# A minibinder against an archaeal acetoacetate decarboxylase

The target is an acetoacetate decarboxylase from a Thermoplasmatota archaeon, possibly just one domain of the protein.

Target sequence: MKSTNHEENMIKKYPAPWSLKGKGFILLYRFSKKEIQTDDFLSQKFKDSFLGGFGAVMIVDYQESNAGPYQELLFIPGNIRYAGKKKKTISKIYVSTLVSKMNGIQNWAIPKEHASFDFKESEKHITQIQVSSKKNNIIDLKLKNGRMKIPVNTKFLPFPLVQEHEDKAFYTKFSGSGTGRLAKVLHLKVNSEMFPKLSEKKPVVSLRVDPFTIHFPKSTIKKIV

Starting minibinder, 88 residues: DDDDDDDERRRRAKREFLAALEAFLAAAQGATNKAEREAIIPSLSFLFSLFFAVIDDFDDEDDDKVVSLMVRLFQLGEELDDDDDDDN

Predicted starting complex, target first:
């Protein structure tokens, strides 16, 4: 549904915290400071404070959430220096429902946009994912699932998020765990006008996490001086 | 204050991961048959867990050689997974 801002504000509210369950993929990337300067989706402020490290593309099929099931595609470029501390930020994110879009913005200042998701799984352990908006492809991704198990837990991989909205900074540290397995990217095509350019860059590692649980707490909100 | 202590702890964990990674990769070079390759899987799984504990400690100024070793670790995991699992 394409709607005005008023119509989105009438969507049912589901305040933080959220508990979510699902399955998905994490593609870990390493971007240089030079590579990030050409990104069209990260603000210049955050490009200037970029520290490198590992970023991620996450593609998620939430089977349960406080706002119902939905799908999500997001990008985290890496580490930034923010208010003297090392943080991460989501610079581009698409979700499959307007309920998730509105509540993500209101709860956590996560800049969700709406898109359509098509997940296809085969008996050969291949997953194909297409994300699109208004007949434009955003990302086409094909992965082969591995069998090697890797435990995934935010005790070992913290995501201290900062998101800015208007004159406020939202600080959020989500937690979760899941059963990870190595995955291999067989094909990846990105529409650089709609999602950060991955430039034929190979992920450092790709993981399938199935199942997983995530807890998204209420943000701490501070004014930006 | 507490952030300085956490930074020191993280740097130590990063050094421990890199040392364990180098030792593992050296030992894994000798794994030439299925039994030997399967025997290293628990150590590899532990190394992935340790990597995720230090993932935020890497930045743009880290040595590309370190990143290359980590890429080799994950390639080894893929190679073990690509082994046709007719043995299930």
């Amino acid at each position: 549904m394409k709607s005005t801002n008023h119509e989105e504000n009438m969507i049912k509210k589901y305040p933080a915290p959220w508990s979510l369950k699902g399955k998905g993929f994490i593609l870990l990337y390493r971007f240089s400071k030079k590579e990030i300067q050409t990104d069209d989706f990260l603000s210049q402020k955050f490009k200037d404070s970029f520290l490198g490290g590992f970023g991620a593309v996450m593609i998620v099929d939430y089977q349960e959430s406080n706002a119902g099931p939905y799908q999500e595609l997001l990008f985290i470029p890496g580490n930034i220096r923010y208010a003297g501390k090392k943080k991460k930020t989501i610079s581009k994110i698409y979700v499959s429902t307007l309920v998730s879009k509105m509540n993500g913005i209101q709860n956590w200042a996560i800049p969700k946009e709406h898109a359509s998701f098509d997940f296809k799984e085969s008996e050969k352990h291949i997953t194909q994912i297409q994300v699109s908006s208004k007949k434009n492809n955003i990302i086409d991704l094909k992965l082969k699932n591995g069998r090697m198990k890797i435990p995934v837990n935010t005790k070992f991989l913290p995501f201290p998020l900062v998101q800015e909205h208007e004159d406020k900074a939202f600080y959020t540290k989500f937690s979760g765990s899941g059963t990870g397995r190595l995955a291999k990217v067989l094909h990846l095509k990105v529409n650089s006008e709609m999602f950060p350019k991955l430039s034929e860059k190979k992920p450092v590692v790709s993981l399938r996490v199935d199942p997983f649980t995530i807890h998204f707490p209420k943000s701490t909100i501070k004014k930006i001086v | 204050d507490d952030d300085d202590d956490d930074d020191e702890r993280r740097r130590r964990a990063k050094r421990e991961f890199l040392a364990a990674l180098e030792a593992f990769l050296a030992a894994a070079q000798g794994a030439t048959n299925k039994a030997e390759r399967e025997a290293i899987i628990p150590s590899l799984s532990f190394l992935f867990s340790l990597f995720f504990a230090v993932i935020d400690d890497f930045d743009d100024e880290d040595d590309d050689k370190v990143v290359s070793l980590m890429v080799r670790l994950f390639q080894l995991g893929e190679e073990l997974d690509d082994d046709d699992d007719d043995d299930n």

The site spans strands, loops and a little helix. It combines nonpolar target residues, including F54, M148, I150, L182 and V204–V205, with basic ones such as R30, K86, K184 and K202.

All structures and changes in binding described here are computed, and none is measured. Each design is made from the current lead and compared with it. The first lead is the starting binder, which cannot be reliably placed on the target.

## A53E, F74L and D85I

The variant carrying A53E in helix 2, F74L in helix 3 and D85I in the tail is predicted to bind less avidly than the current lead. Neither binder settles into a dependable position, so contacts cannot explain the difference. The starting binder stays.

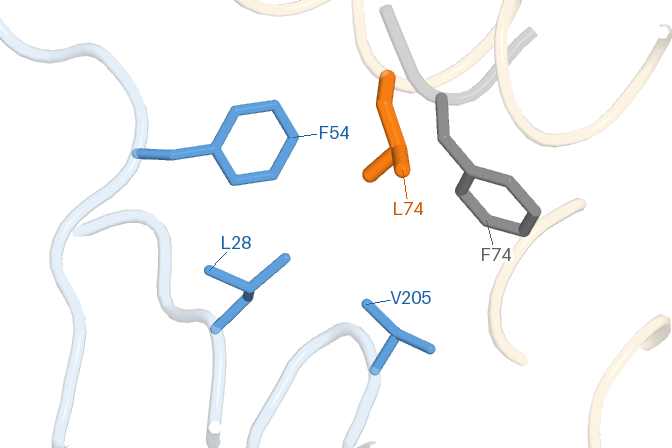
F74L near target L28, F54 and V205, with the old binder laid onto the new pose; close-ups show old side chains in gray, new ones in orange and target residues in blue. Dashes in these pictures mark polar contacts in a single prediction; some don't hold up in repeat predictions, and the text doesn't count them.

## E78V

Here E78V, in helix 3, is examined. Predicted binding is greatly enhanced by it. The binder now takes up a defined position, with its V78 against target K184. Glutamate might seem the natural partner for lysine, but lysine also has a long hydrocarbon stem, which valine can plausibly cover without burying a charge. This design becomes the lead.

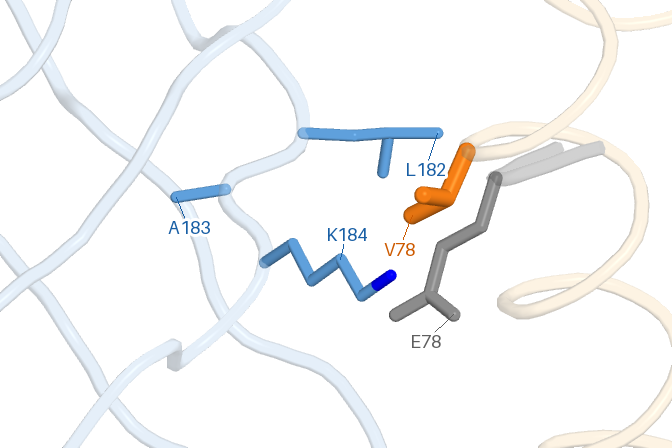
E78V beside target L182, A183 and K184.

## D56E

In the model, D56E in helix 2 renders the binder far less sticky toward the target. Binder D56 only grazes target F156, L157 and P158, yet with glutamate there the complex loses its defined arrangement. Such light contacts do not explain why an extra methylene costs so much. D56 stays.

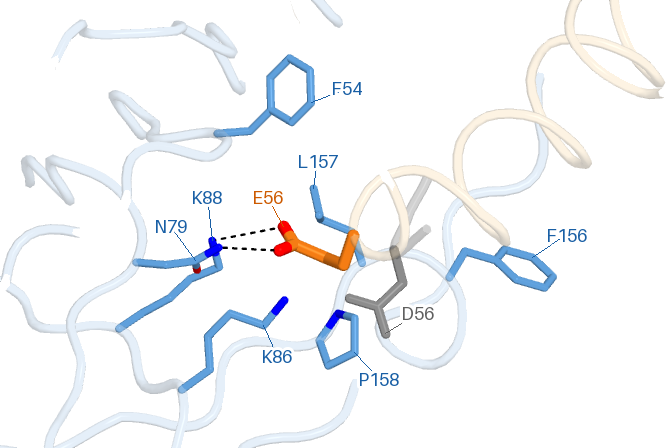
D56E with target K86, K88, F156, L157 and P158.

## M70Q and D83F

With M70Q in helix 3 and D83F in the tail, predicted binding weakens sharply. In the lead, binder M70 rests on target V204 and binder D83 lies against target R147; the variant has no reliable placement. A polar amide may suit valine poorly, and phenylalanine removes a negative charge beside arginine, but the two effects cannot be separated. Both substitutions are dropped.

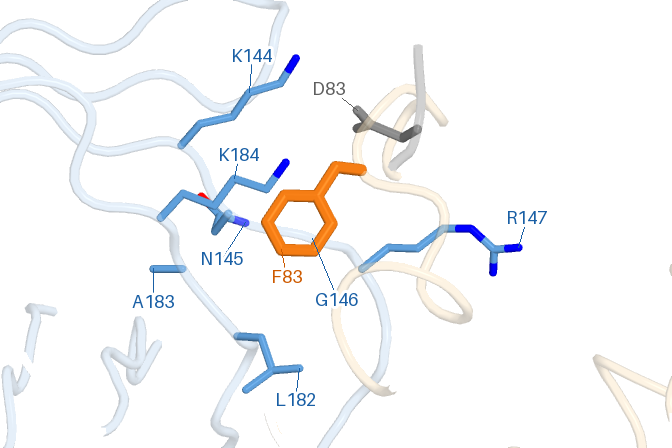
D83F with target K144, R147 and K184.

## D59E and Q75E

Modelling D59E in helix 2 together with Q75E in helix 3 suggests better binding. Binder Q75 has no lasting partner, whereas E75 forms a salt bridge with target K202.

Position 59 moves the other way. Aspartate hydrogen-bonds to target F54 and N79, touches L157 and pairs with K86 and K88, while glutamate merely brushes its surroundings in this model. Elsewhere, binder F48 gains target V205 and binder F51 gains target F54, as binder M70 eases off target V204. The new charge pair and aromatic contacts may outweigh the losses, though neither substitution is tested alone. Both enter the lead.

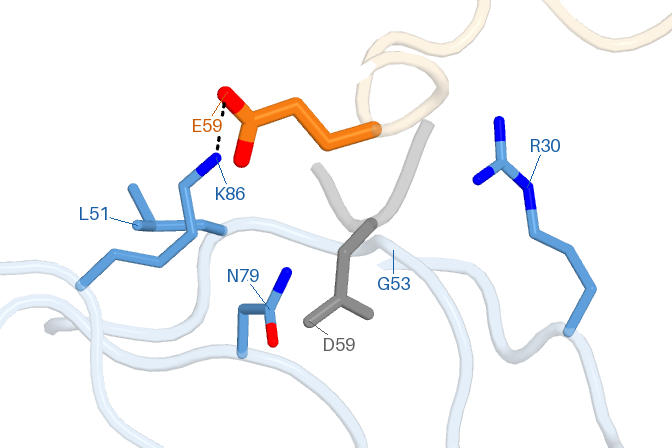
D59E near target R30, N79 and K86, with the old binder laid onto the new pose.

## F52Q and D83S

Introduced together, F52Q in helix 2 and D83S in the tail are a predicted setback for binding. Binder F52 lies against target I150 and L207. Glutamine instead hydrogen-bonds to the backbone of target P151 and touches F156, while binder S83 meets target H125 and R147, where aspartate has no steady partner in the current lead.

Binder I55 gains target F156, but the contacts just acquired by binder F48 and F51 disappear, as does a hydrogen bond from binder S45 to the target K149 backbone. The new contacts probably fail to repay the loss of nonpolar packing, although D83S may share responsibility. The lead is unchanged.

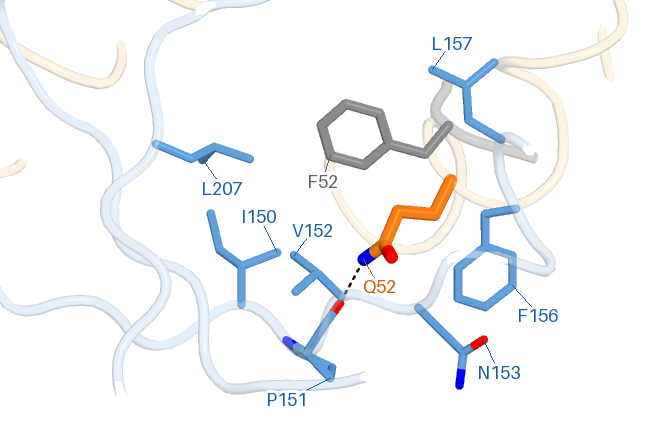
F52Q among target I150, P151, F156 and L207.

## A53V, F58H and V71I

The variant with A53V and F58H in helix 2 and V71I in helix 3 is expected to bind about as well as the current lead. Binder V53 touches target F156 more lightly than alanine does, H58 keeps the backbone hydrogen bond to target R30, and I71 reaches target K202 as well as V204.

The binder also shifts. Its F52 trades target L207 for L28 and F54, its I55 leaves target L157, and its D56 gains a backbone hydrogen bond to target R30. These exchanges appear to balance, and none of the substitutions is kept.

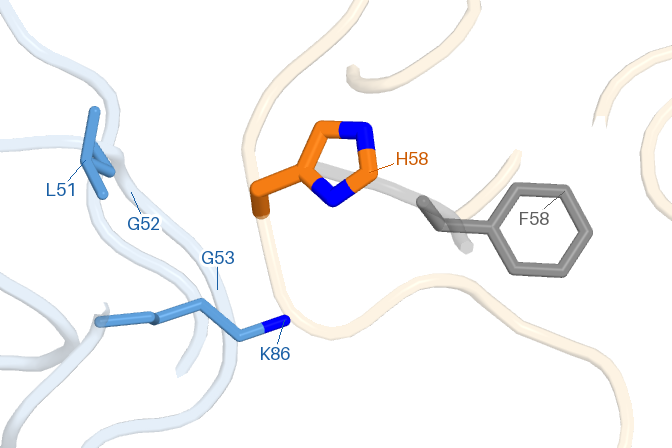
F58H near target L51, G52, G53 and K86, with the old binder laid onto the new pose.

## F58L

Here F58L, in helix 2, is examined alone. Predicted binding is essentially unaffected by it. Leucine preserves the backbone hydrogen bond to target R30 and adds contact with target F54. Binder F51 gains target V205, and binder D56 gains target P158 and a salt bridge with K86, without net benefit. Position 58 may accept both histidine and leucine because its hydrogen bond uses the main chain. F58 remains.

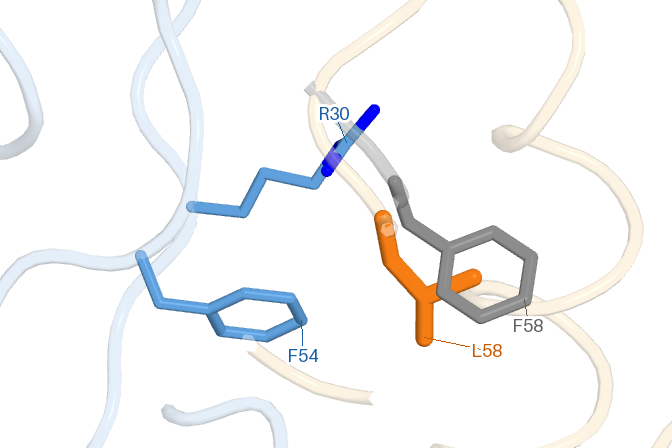
F58L beside target R30 and F54.

## E59L

E59L, in helix 2, is predicted to make the binder much less sticky toward the target. Glutamate lightly touches target R30, N79, K86 and the L51–G53 stretch, whereas leucine settles against target F54. Binder F58 loses its hydrogen bond to target R30, and binder F48 loses target V205. A hydrocarbon side chain seems ill suited to this polar, basic pocket, even when it finds a nonpolar partner. E59 is retained.

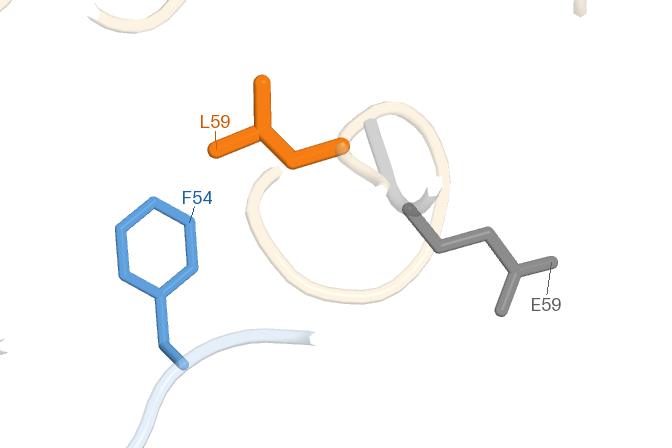
E59L beside target F54.

## E61W, M70Y and F74Y

With E61W in the loop before helix 3, and M70Y and F74Y within that helix, modelled binding falls steeply. In the lead, binder E61 skims target R30, binder M70 skims target V204 and V205, and binder F74 sits against target L182, V205 and S206. The variant can no longer be positioned with confidence. Larger side chains may crowd the interface, or a tyrosine hydroxyl may lack a partner, but no single cause is isolated. All are discarded.

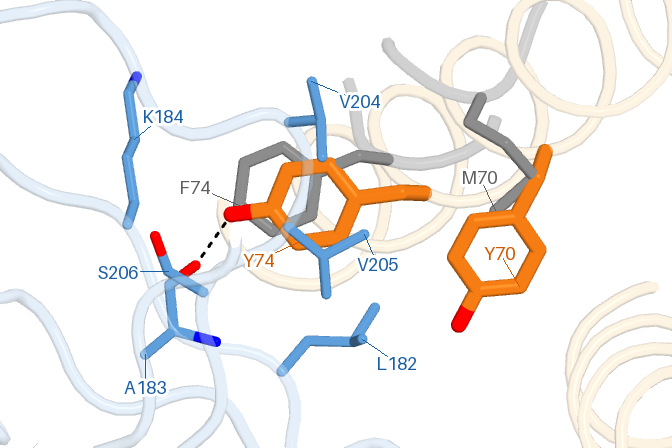
F74Y and M70Y with target L182, V204, V205 and S206.

## A53V and E59Q

Modelling A53V with E59Q, both in helix 2, suggests roughly unchanged binding. Binder V53 contacts target F156, as alanine does. Binder Q59 replaces glutamate's glancing contacts by lying against target F54 and hydrogen-bonding to its backbone and to N79. Binder D56 gains target P158, while binder S45 and F51 lose target K149 and F54, respectively. Set beside the leucine result, this implies that polarity matters more than charge at position 59. The lead stays as it is.

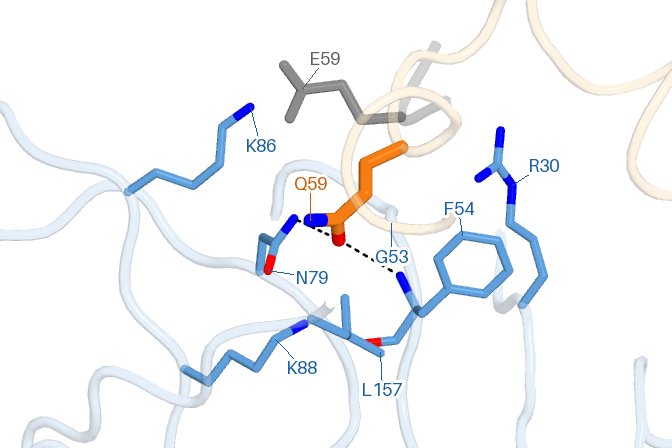
E59Q among target R30, F54, N79, K86 and K88.

## I41L, S45R and D81E

Introduced as a group, I41L and S45R in helix 2 and D81E in helix 3 are a predicted improvement for binding. Binder L41 touches target M148 more faintly than isoleucine does. Binder R45 still lies against M148 but lacks serine's hydrogen bond to the target K149 backbone. Binder E81 keeps aspartate's contact with target G146 and its hydrogen bonds to the R147 and M148 backbone, though it packs less extensively.

The visible gain is next door, where binder D82 forms a salt bridge with target K184. This may contribute, but the contacts do not single out any substitution. All three are carried forward.

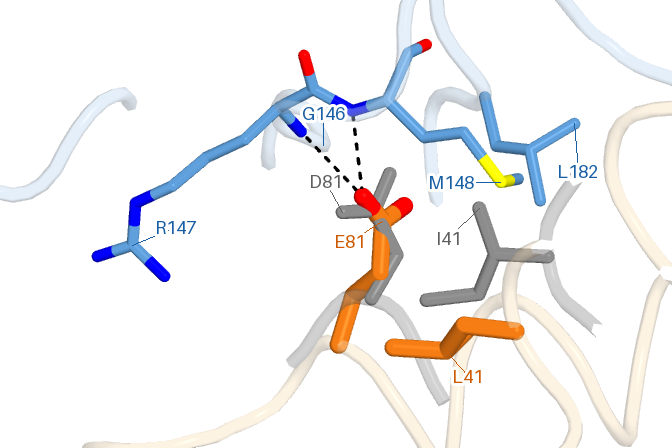
D81E and I41L with target G146, R147, M148 and L182.

## E79D

The E79D variant, altered in helix 3, is predicted to bind far less avidly than the current lead. Neither side chain makes lasting contact with the target, so the interface offers no explanation. Aspartate favors helices less than glutamate and might unsettle the segment bearing binder V78 and E81. E79 stays.

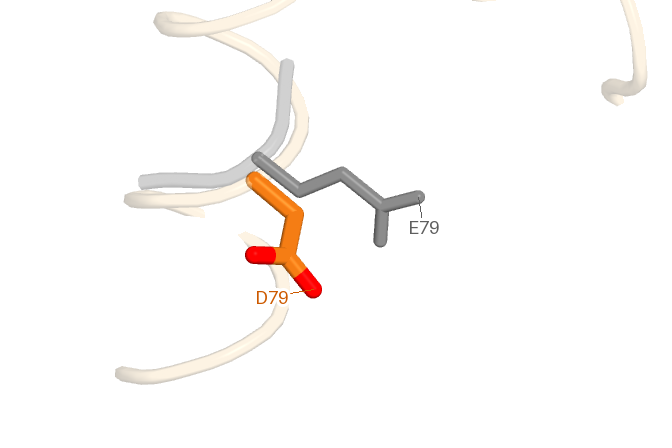
E79D, with no target residue close enough to be drawn.

## R45H and E81D

Here R45H in helix 2 and E81D in helix 3 are examined together. Predicted binding is little affected by them. Binder H45 keeps contact with target M148 and restores the hydrogen bond to the K149 backbone. Binder D81 holds the same backbone hydrogen bonds as glutamate and, like binder L41, sits more closely against target M148. The salt bridge between binder D82 and target K184 disappears, so it seems replaceable. The lead keeps R45 and E81.

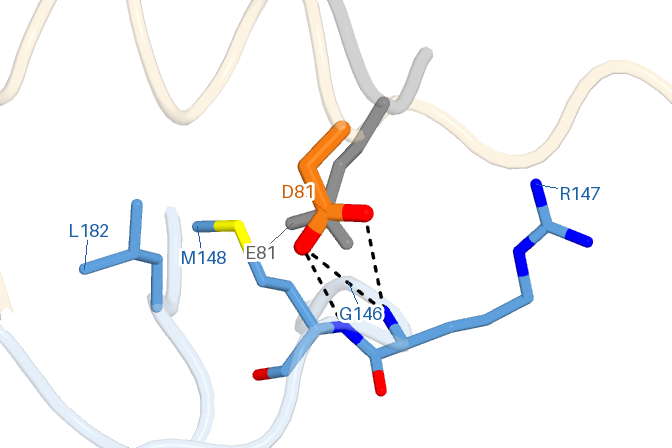
E81D beside target G146, R147, M148 and L182.

## F74L

F74L, now alone in helix 3, renders the binder far less sticky toward the target in the model. Phenylalanine covers target L182, V205 and S206, whereas the leucine variant finds no dependable position. Nonpolar character alone appears insufficient, and the patch probably needs the breadth of the ring. F74 is retained.

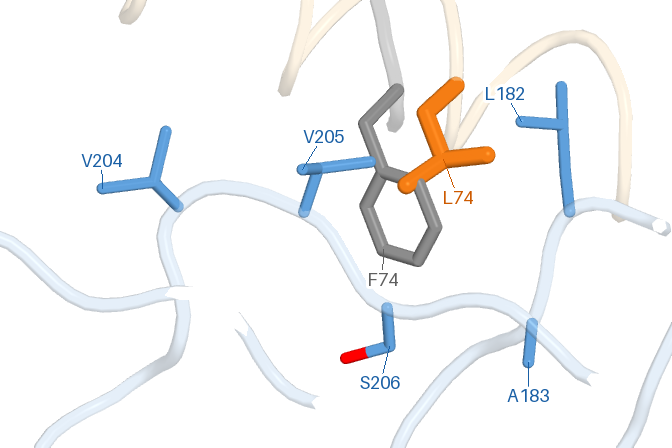
F74L with target L182, V204, V205 and S206.

## What the target favors

The best design carries I41L, S45R, D59E, Q75E, E78V and D81E. It has a confidently modelled interface and is predicted to bind far better than the starting binder.

Final sequence: DDDDDDDERRRRAKREFLAALEAFLAAAQGATNKAEREAILPSLRFLFSLFFAVIDDFEDEDDDKVVSLMVRLFELGVELEDDDDDDN

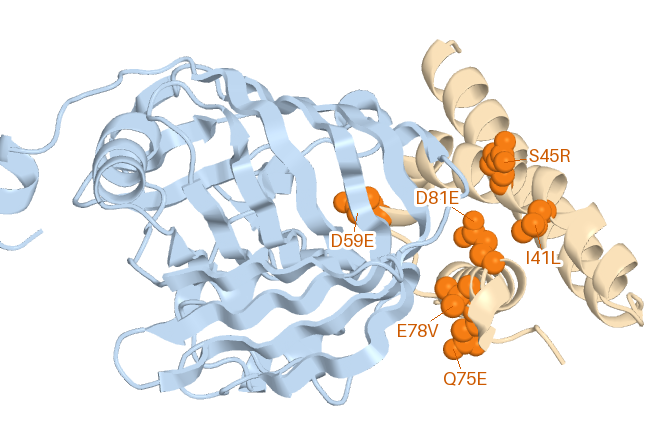
The whole final complex, with the target in pale blue, the binder in pale orange and side chains that differ from the start as orange spheres.

The predictions favor a nonpolar core supplied by helices 2 and 3. Binder F48, F52 and F74 together cover target I150, L182 and V205–L207. Around them, binder L44 and R45 meet target M148, I55 meets target F54 and L157, and V67 and V71 meet target V204. The clearest single-substitution evidence supports phenylalanine at binder position 74 and valine at 78, against target K184.

At the rim, the models favor acidic binder residues facing basic target residues: D60 with K86, D64 with R30, E75 with K202, D82 with K144 and K184, D83 with R147, and D85 with K144. Binder position 59 favors a polar side chain, and in the final model E59 hydrogen-bonds to target R30, F54 and N79 and pairs with K88. Either acid appears to serve at binder position 81, which grips the target R147–M148 backbone, and positions 45, 53 and 58 tolerate some variation.

The predictions argue against leucine at binder positions 59 and 74 and against glutamate at 78. Glutamine at 52 or 70 and added aromatic bulk at 61, 70, 74 or 83 are also suspect, though seen only in combinations. Finally, they favor leaving binder D56 and E79 alone, since even swapping one acid for the other at these sites carries a large predicted cost.